Interviewer: The target is a helix-turn-helix transcriptional regulator from Methylobacterium: MTPAQCRAGRALIDLSVTDLASKVGLDVALVRDFENGLNDPPSGTIEALRSALMTGGVIFTDGDSAGVRLGHKNGDEGTRLGELNTENDR

The starting design is a 93-residue minibinder: SAELERVARRILRIMRRIARRAAKEFPGVRARVLSVRLSPGENDYLVTINVYDDDGNLVERGILPFRVNDDLSNAVIARRGRAFIRNLLRAAQ

Predicted structure:
Amino acid sequence: MTPAQCRAGRALIDLSVTDLASKVGLDVALVRDFENGLNDPPSGTIEALRSALMTGGVIFTDGDSAGVRLGHKNGDEGTRLGELNTENDR
Amino acid sequence: SAELERVARRILRIMRRIARRAAKEFPGVRARVLSVRLSPGENDYLVTINVYDDDGNLVERGILPFRVNDDLSNAVIARRGRAFIRNLLRAAQ
């Protein structure tokens, strides 16, 4: 997981950097510095961030299609994609 | 800055063209490029894309990041954009 995918994944599921840090039990500054490319934390820490985003429904895409998408369409949560996904201001 | 906005508009135009062309290849689903926005800290152009079915239901969503500091030629944008949009459309089928 790259810093760019972490930023995009948070935007996709509407998490702040503080929310993500809280979910994994990390210092907010650590997560922010990772996303800004200022530090390179241990791979286990990066995997914890990735797993928290995956638990939130993020799928990481690789290669030329590298980005993030929602992969969860089950009916358990009751939250629809149309209710979560709109970040446009138009 | 004005330069960042020009690049974001260029990305938006290219991505929207890709989405329109891809509609012919993927019956029953359609990609719509909602926005190109700078991430907090202005590290990335975040391209937000929704996929709808023929009934207008939202069935998939993704974000494709382009780094601000990368050399973003039209060819690079088109190559990554086409690959990402096709991946979203396949996932929606």

How does it sit?

Designer: Its third strand pairs with the target backbone, binder R61 with target L70 and binder I63 with target V68. Binder L46, I63 and P65 cover a helical patch around target A8, while the binder's second helix lies along target D64 to R69. Binder D44, E60 and R79 form salt bridges with target R7, R69 and D64, respectively. All structures and binding effects here are computed, and would need confirming by experiment.

Interviewer: Binder G62, in the third strand, grazes target L12, V68 and R69. What does the mutation G62E do to binding?

Designer: Predicted binding suffers badly, and no reliable pose emerges. Glycine sits between the two residues that pair with the target backbone, so there may be no room for a charged side chain.

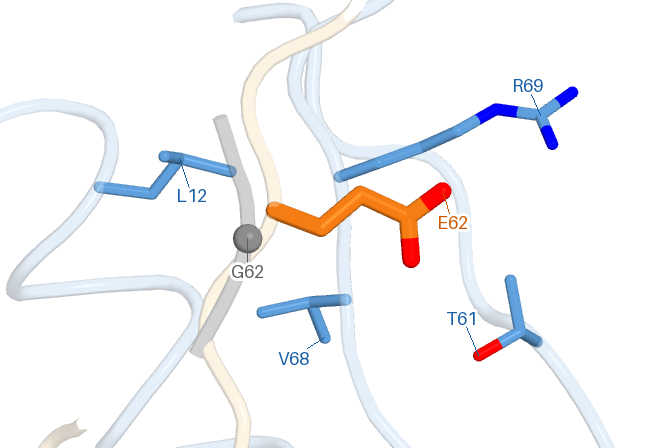
G62E near target L12, V68 and R69, with the old residue gray, the new one orange and target residues blue. The close-ups each come from a single predicted structure, whose polar contacts are dashed; a bond that most other predictions lack is treated as absent in the text.

Interviewer: Binder L46, in the second strand, rests on target A8, and A91, in the second helix, on target R69. Is binding lower or higher after L46M+A91L?

Designer: Neither; it is predicted to be essentially the same. M46 adds target R7 and L91 keeps R69, but binder E60 and P65 lose some packing. The gains and losses may cancel.

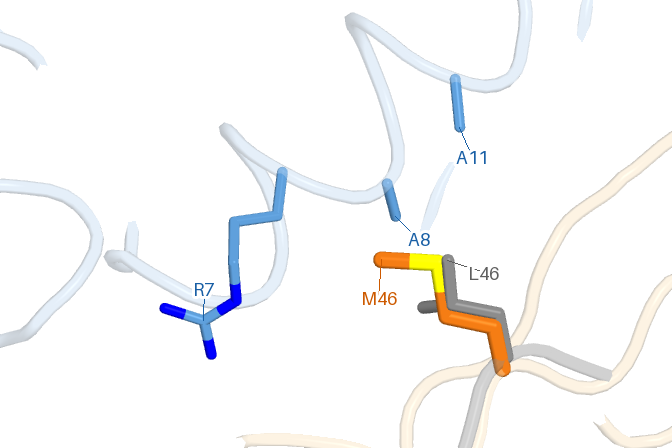
L46M beside target R7, A8 and A11.

Interviewer: In the second helix, binder F84 lies against target S65, G67 and V68, and A91 against target R69. Which way does F84N+A91W shift affinity?

Designer: Predicted affinity drops steeply, leaving no dependable pose. Losing the aromatic surface could be responsible, as could crowding by tryptophan; this candidate cannot separate them.

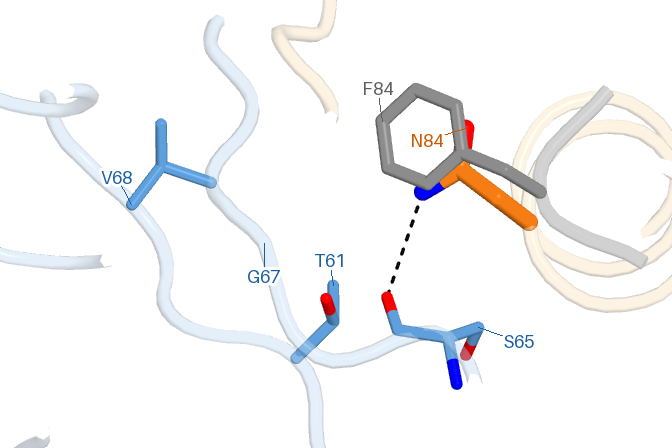
F84N among target T61, S65, G67 and V68.

Interviewer: Binder R37, in the first strand, skims target E87, and loop residue L58 contacts target L81 and G82. How does R37M+L58H alter recognition?

Designer: Modelled recognition worsens. M37 has no lasting contact, and H58 keeps only target L81. The more polar histidine may fit less well, though either mutation could contribute.

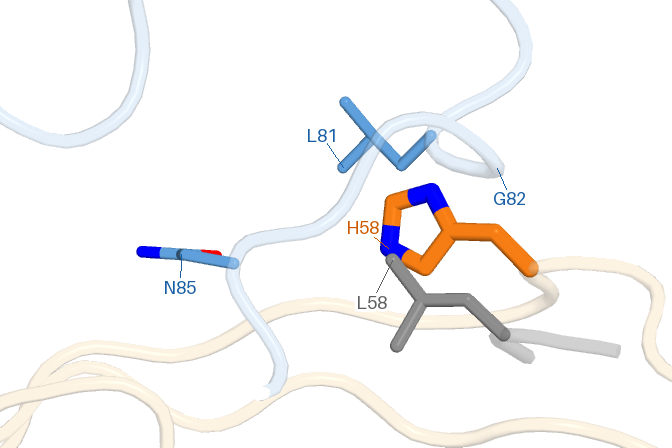
L58H near target L81, G82 and N85.

Interviewer: What is the effect of R37Y+R80L? Binder R37 skims target E87, while R80, in the second helix, hydrogen-bonds to the backbone of target A66.

Designer: Binding is expected to suffer greatly. Y37 only brushes target A11. L80 meets target S65 through packing and a backbone hydrogen bond, but binder R79 loses its bridge to target D64, and binder N43 leaves target R7. Disturbing the polar contacts around the target's D64 loop is one plausible cause.

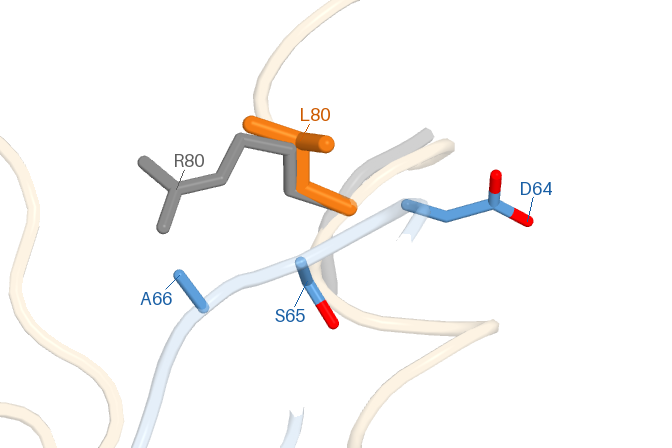
R80L beside target D64, S65 and A66.

Interviewer: Binder I63 covers target A8, A11 and L12. Is binding lower or higher with R37N+I63M, which also replaces that arginine near target E87?

Designer: Much lower, by prediction. N37 makes no stable contact. M63 retains isoleucine's partners and backbone pairing, yet binder L46 and P65 both come off target A8. Perhaps flexible methionine supports the neighbouring packing less well than branched isoleucine, but its effect isn't isolated.

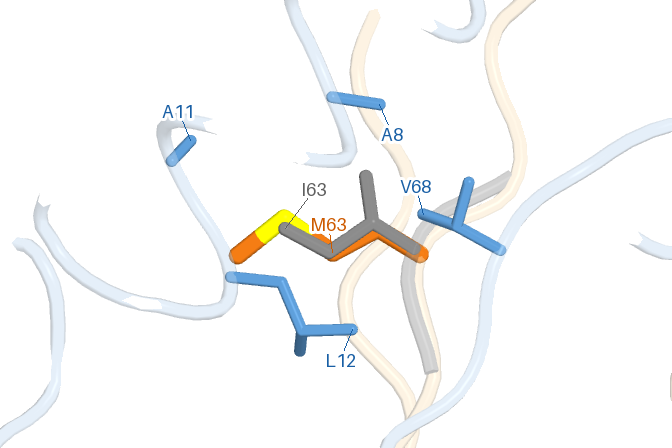
I63M among target A8, A11, L12 and V68.

Interviewer: Near the end of the second helix, binder L88 leans on target R69 and A92 brushes target K73. Where does L88E+A92I send affinity?

Designer: Sharply downward in the prediction, with no trustworthy pose. Glutamate beside arginine looks attractive, but leucine may be needed against the arginine's hydrocarbon stem. The bulkier isoleucine could also interfere.

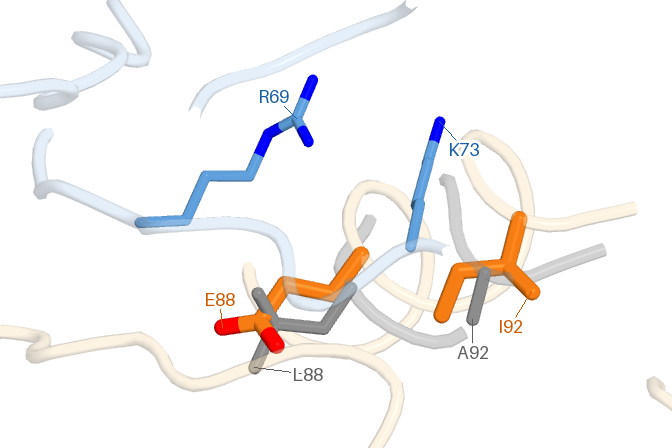
L88E+A92I with target R69 and K73.

Interviewer: Binder E60, in the third strand, lies against target R69 and forms a salt bridge with it; binder R37 still skims target E87. How does R37K+E60D alter recognition?

Designer: Predicted recognition improves, making this the running best. K37 has no regular partner. D60 keeps the bridge, touches target G71 and hydrogen-bonds to the backbone of L70 and G71, although binder F84 and A91 lose some packing. The shorter acid probably suits this target loop, though lysine may contribute.

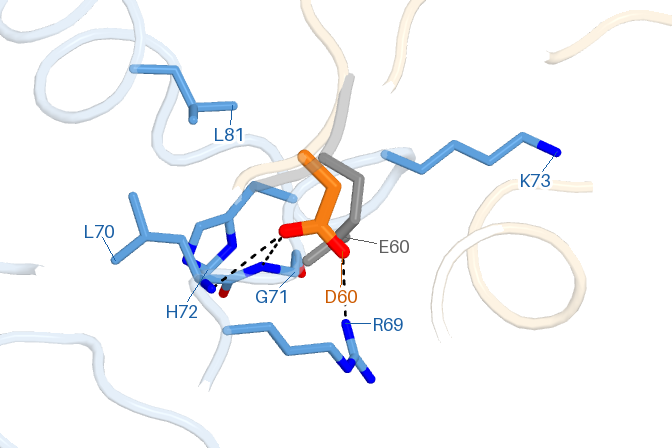
E60D beside target R69, L70, G71 and H72.

Interviewer: Binder I63 covers target A8, A11 and L12, and R79 pairs with target D64. How would you characterise I63Y+R79K?

Designer: Computed binding is about the same, so neither is kept. Y63 preserves the packing and backbone pairing, and K79 keeps the bridge while resting against target D64. Both seem able to do their predecessors' jobs.

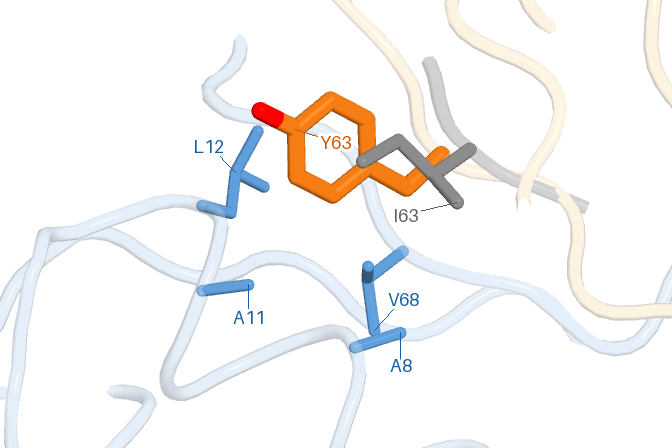
I63Y among target A8, A11, L12 and V68.

Interviewer: Binder N43, in a loop, sits against target R7. Is binding lower or higher after N43H?

Designer: Higher, as modelled, and H43 joins the running best. It keeps target R7 and adds packing and a hydrogen bond with target N36. The ring apparently spans both residues while offering a polar nitrogen. Elsewhere, binder A91 gains a backbone hydrogen bond to target H72.

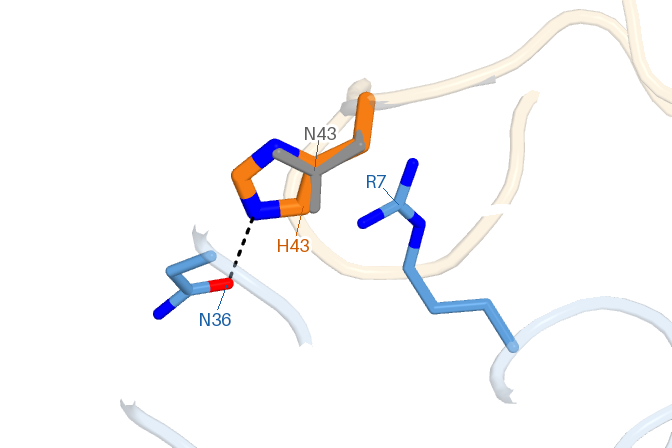
N43H with target R7 and N36.

Interviewer: Binder H43 now contacts target R7 and N36, and D60 engages target R69, L70 and G71. Which direction does affinity take with H43T+D60E?

Designer: It is predicted to fall a long way. T43 hydrogen-bonds to target R7 but loses N36, while E60 holds target R69 and L70 but loses G71. This suggests those lost contacts matter, and that charge alone is not enough.

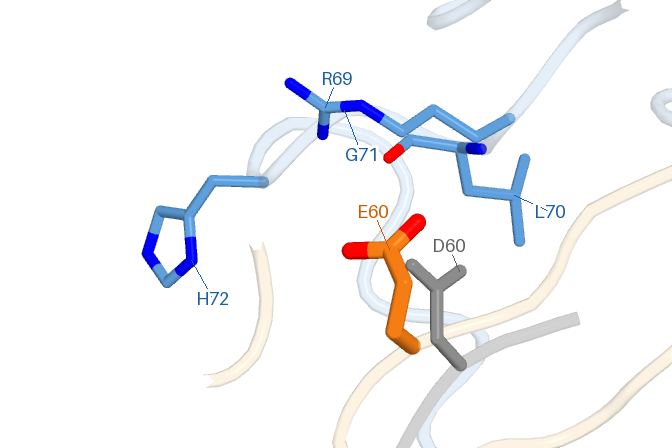
D60E beside target R69, L70, G71 and H72.

Interviewer: Binder L46 rests on target A8, while L58 now only grazes target N74. What does L46S+L58V do to recognition?

Designer: Modelled recognition is essentially unchanged, and the running best stays. S46 loses hold of the target, and V58 brushes target L84, N85 and N88. Binder V59 gains packing and a backbone hydrogen bond with target H72, possibly offsetting losses at target A8 and elsewhere.

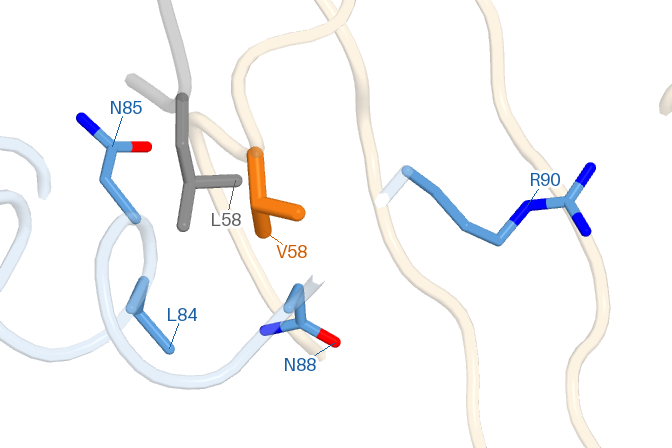
L58V near target L84, N85 and N88.

Interviewer: With binder L46 still on target A8, and third-strand R67 just reaching target A4, what is the effect of L46F+R67G?

Designer: Predicted binding improves, and both mutations carry forward. F46 spreads over target R7, A8 and A11, though binder P65 leaves target A8; G67 has no persistent contact. The ring probably covers this helix better. Removing a positive charge that started out near target R7 may also help.

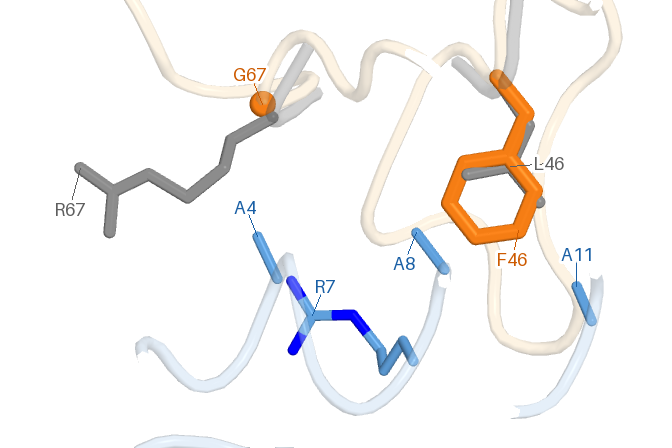
L46F+R67G with target A4, R7, A8 and A11.

Interviewer: Binder F46 covers that patch, and its strand neighbour D44 forms a salt bridge with target R7. Is binding lower or higher after D44N+F46Y?

Designer: Lower, the prediction says. Neutral N44 loses the bridge and merely grazes target A4. Binder Y46 and I63 both miss target A11, and binder H43 loses its packing against target R7 and hydrogen bond to N36. Either the missing charge or the added hydroxyl could unsettle this cluster.

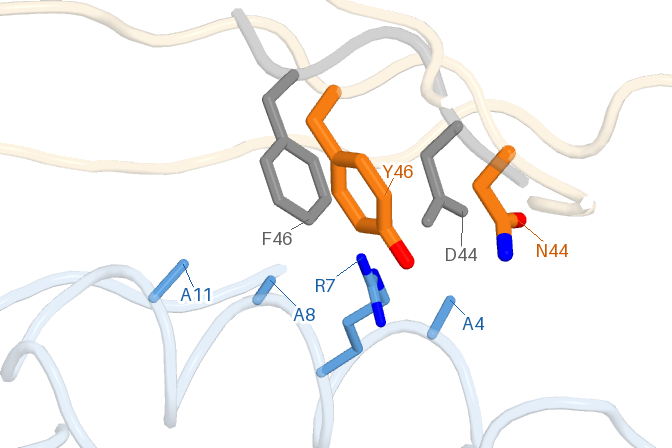
D44N+F46Y with target A4, R7, A8 and A11.

Interviewer: Binder L34, in the first strand, lightly touches target N88, as binder A91 does target R69. Which way does L34N+A91D move affinity?

Designer: Neither way appreciably, as computed, so it isn't kept. The pose shifts, N34 has no stable partner, and D91 settles against target R69 with a salt bridge. The contacts don't explain why that bridge brings no gain.

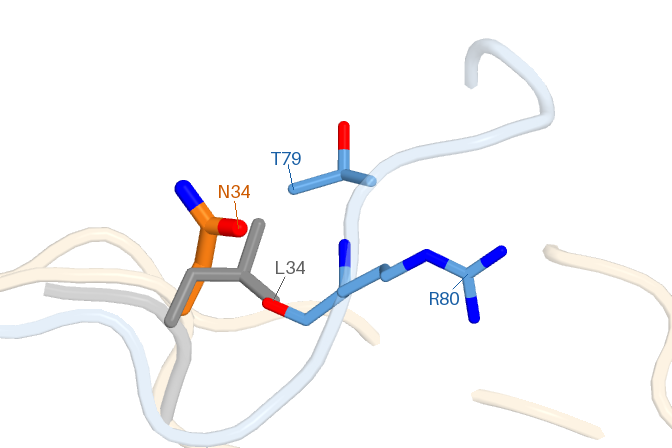
L34N near target T79 and R80, with the old binder laid onto the new pose.

Interviewer: Binder L64, in the third strand, scarcely reaches target A66. How does L64A alter recognition?

Designer: Predicted recognition hardly changes, so leucine stays. The alanine makes no lasting contact, and binder R80 loses its hydrogen bond to target A66. That bond therefore seems dispensable here, a reason not to blame its loss alone for the R37Y+R80L result.

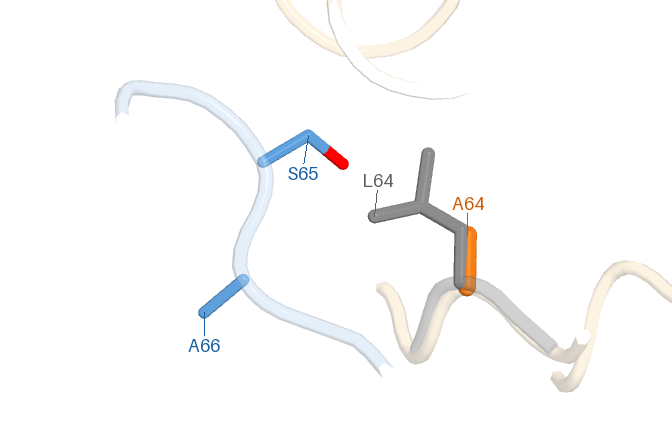
L64A beside target S65 and A66.

Interviewer: What about L34T alone, replacing the binder leucine that brushes target N88?

Designer: Binding is expected to be about the same, and the running best stands. T34 has no consistent contact, which fits a position peripheral to the interface.

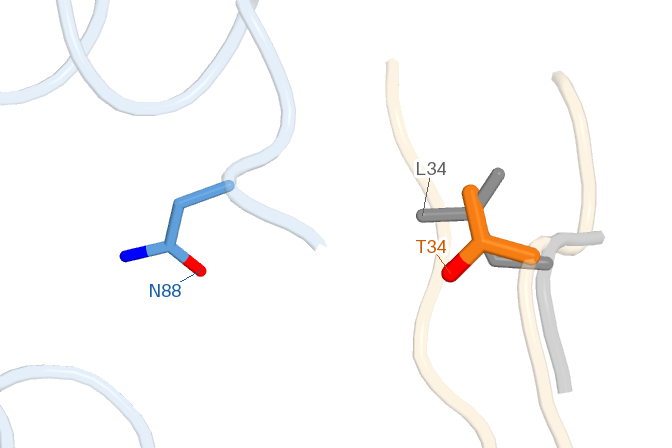
L34T near target N88.

Interviewer: In the running best, binder L58 lies against target L84. Is binding lower or higher after L58S?

Designer: Neither, in the prediction, so it isn't adopted. S58 loses that contact, and binder D60 loses its packing against target R69 while keeping the bridge. Leucine's partners vary between designs, suggesting a loose contact that contributes little.

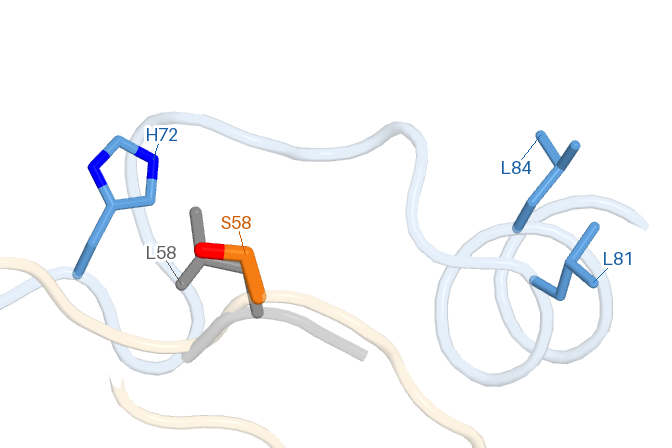
L58S near target H72, L81 and L84.

Interviewer: Which candidate is best overall?

Designer: The one carrying R37K+N43H+L46F+E60D+R67G. It is predicted to bind far better than the start, with a confidently modelled interface: SAELERVARRILRIMRRIARRAAKEFPGVRARVLSVKLSPGEHDYFVTINVYDDDGNLVDRGILPFGVNDDLSNAVIARRGRAFIRNLLRAAQ

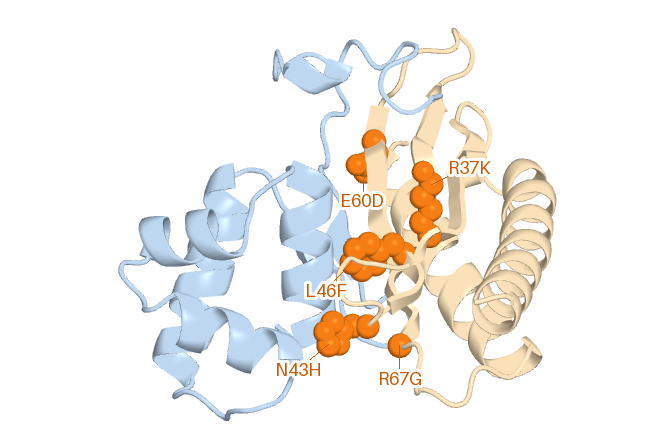
The whole final complex, target pale blue and binder pale orange, with side chains that differ from the start as orange spheres.

Interviewer: What does this target want from a binder?

Designer: The predictions favour a strand paired with target V68 and L70 through binder positions 63 and 61, with glycine between them. Over target A8, A11 and L12, they favour broad nonpolar surfaces: binder F46, and isoleucine or possibly tyrosine at 63. Around target R7 and N36, they favour binder H43 and an acid at 44. A short acid at binder 60 suits target R69 to G71, a positive side chain at 79 suits target D64, and hydrophobic F84 and L88 support the binder's helix.

They argue against glutamate at binder 62. With less certainty, because these mutations come paired with others, they also disfavour methionine at 63, leucine at 80, polar replacements at 84 or 88, neutralising 44 and lengthening 60. Binder positions 34 and 64 appear tolerant, and 58 accepts serine or valine, though histidine there is doubtful.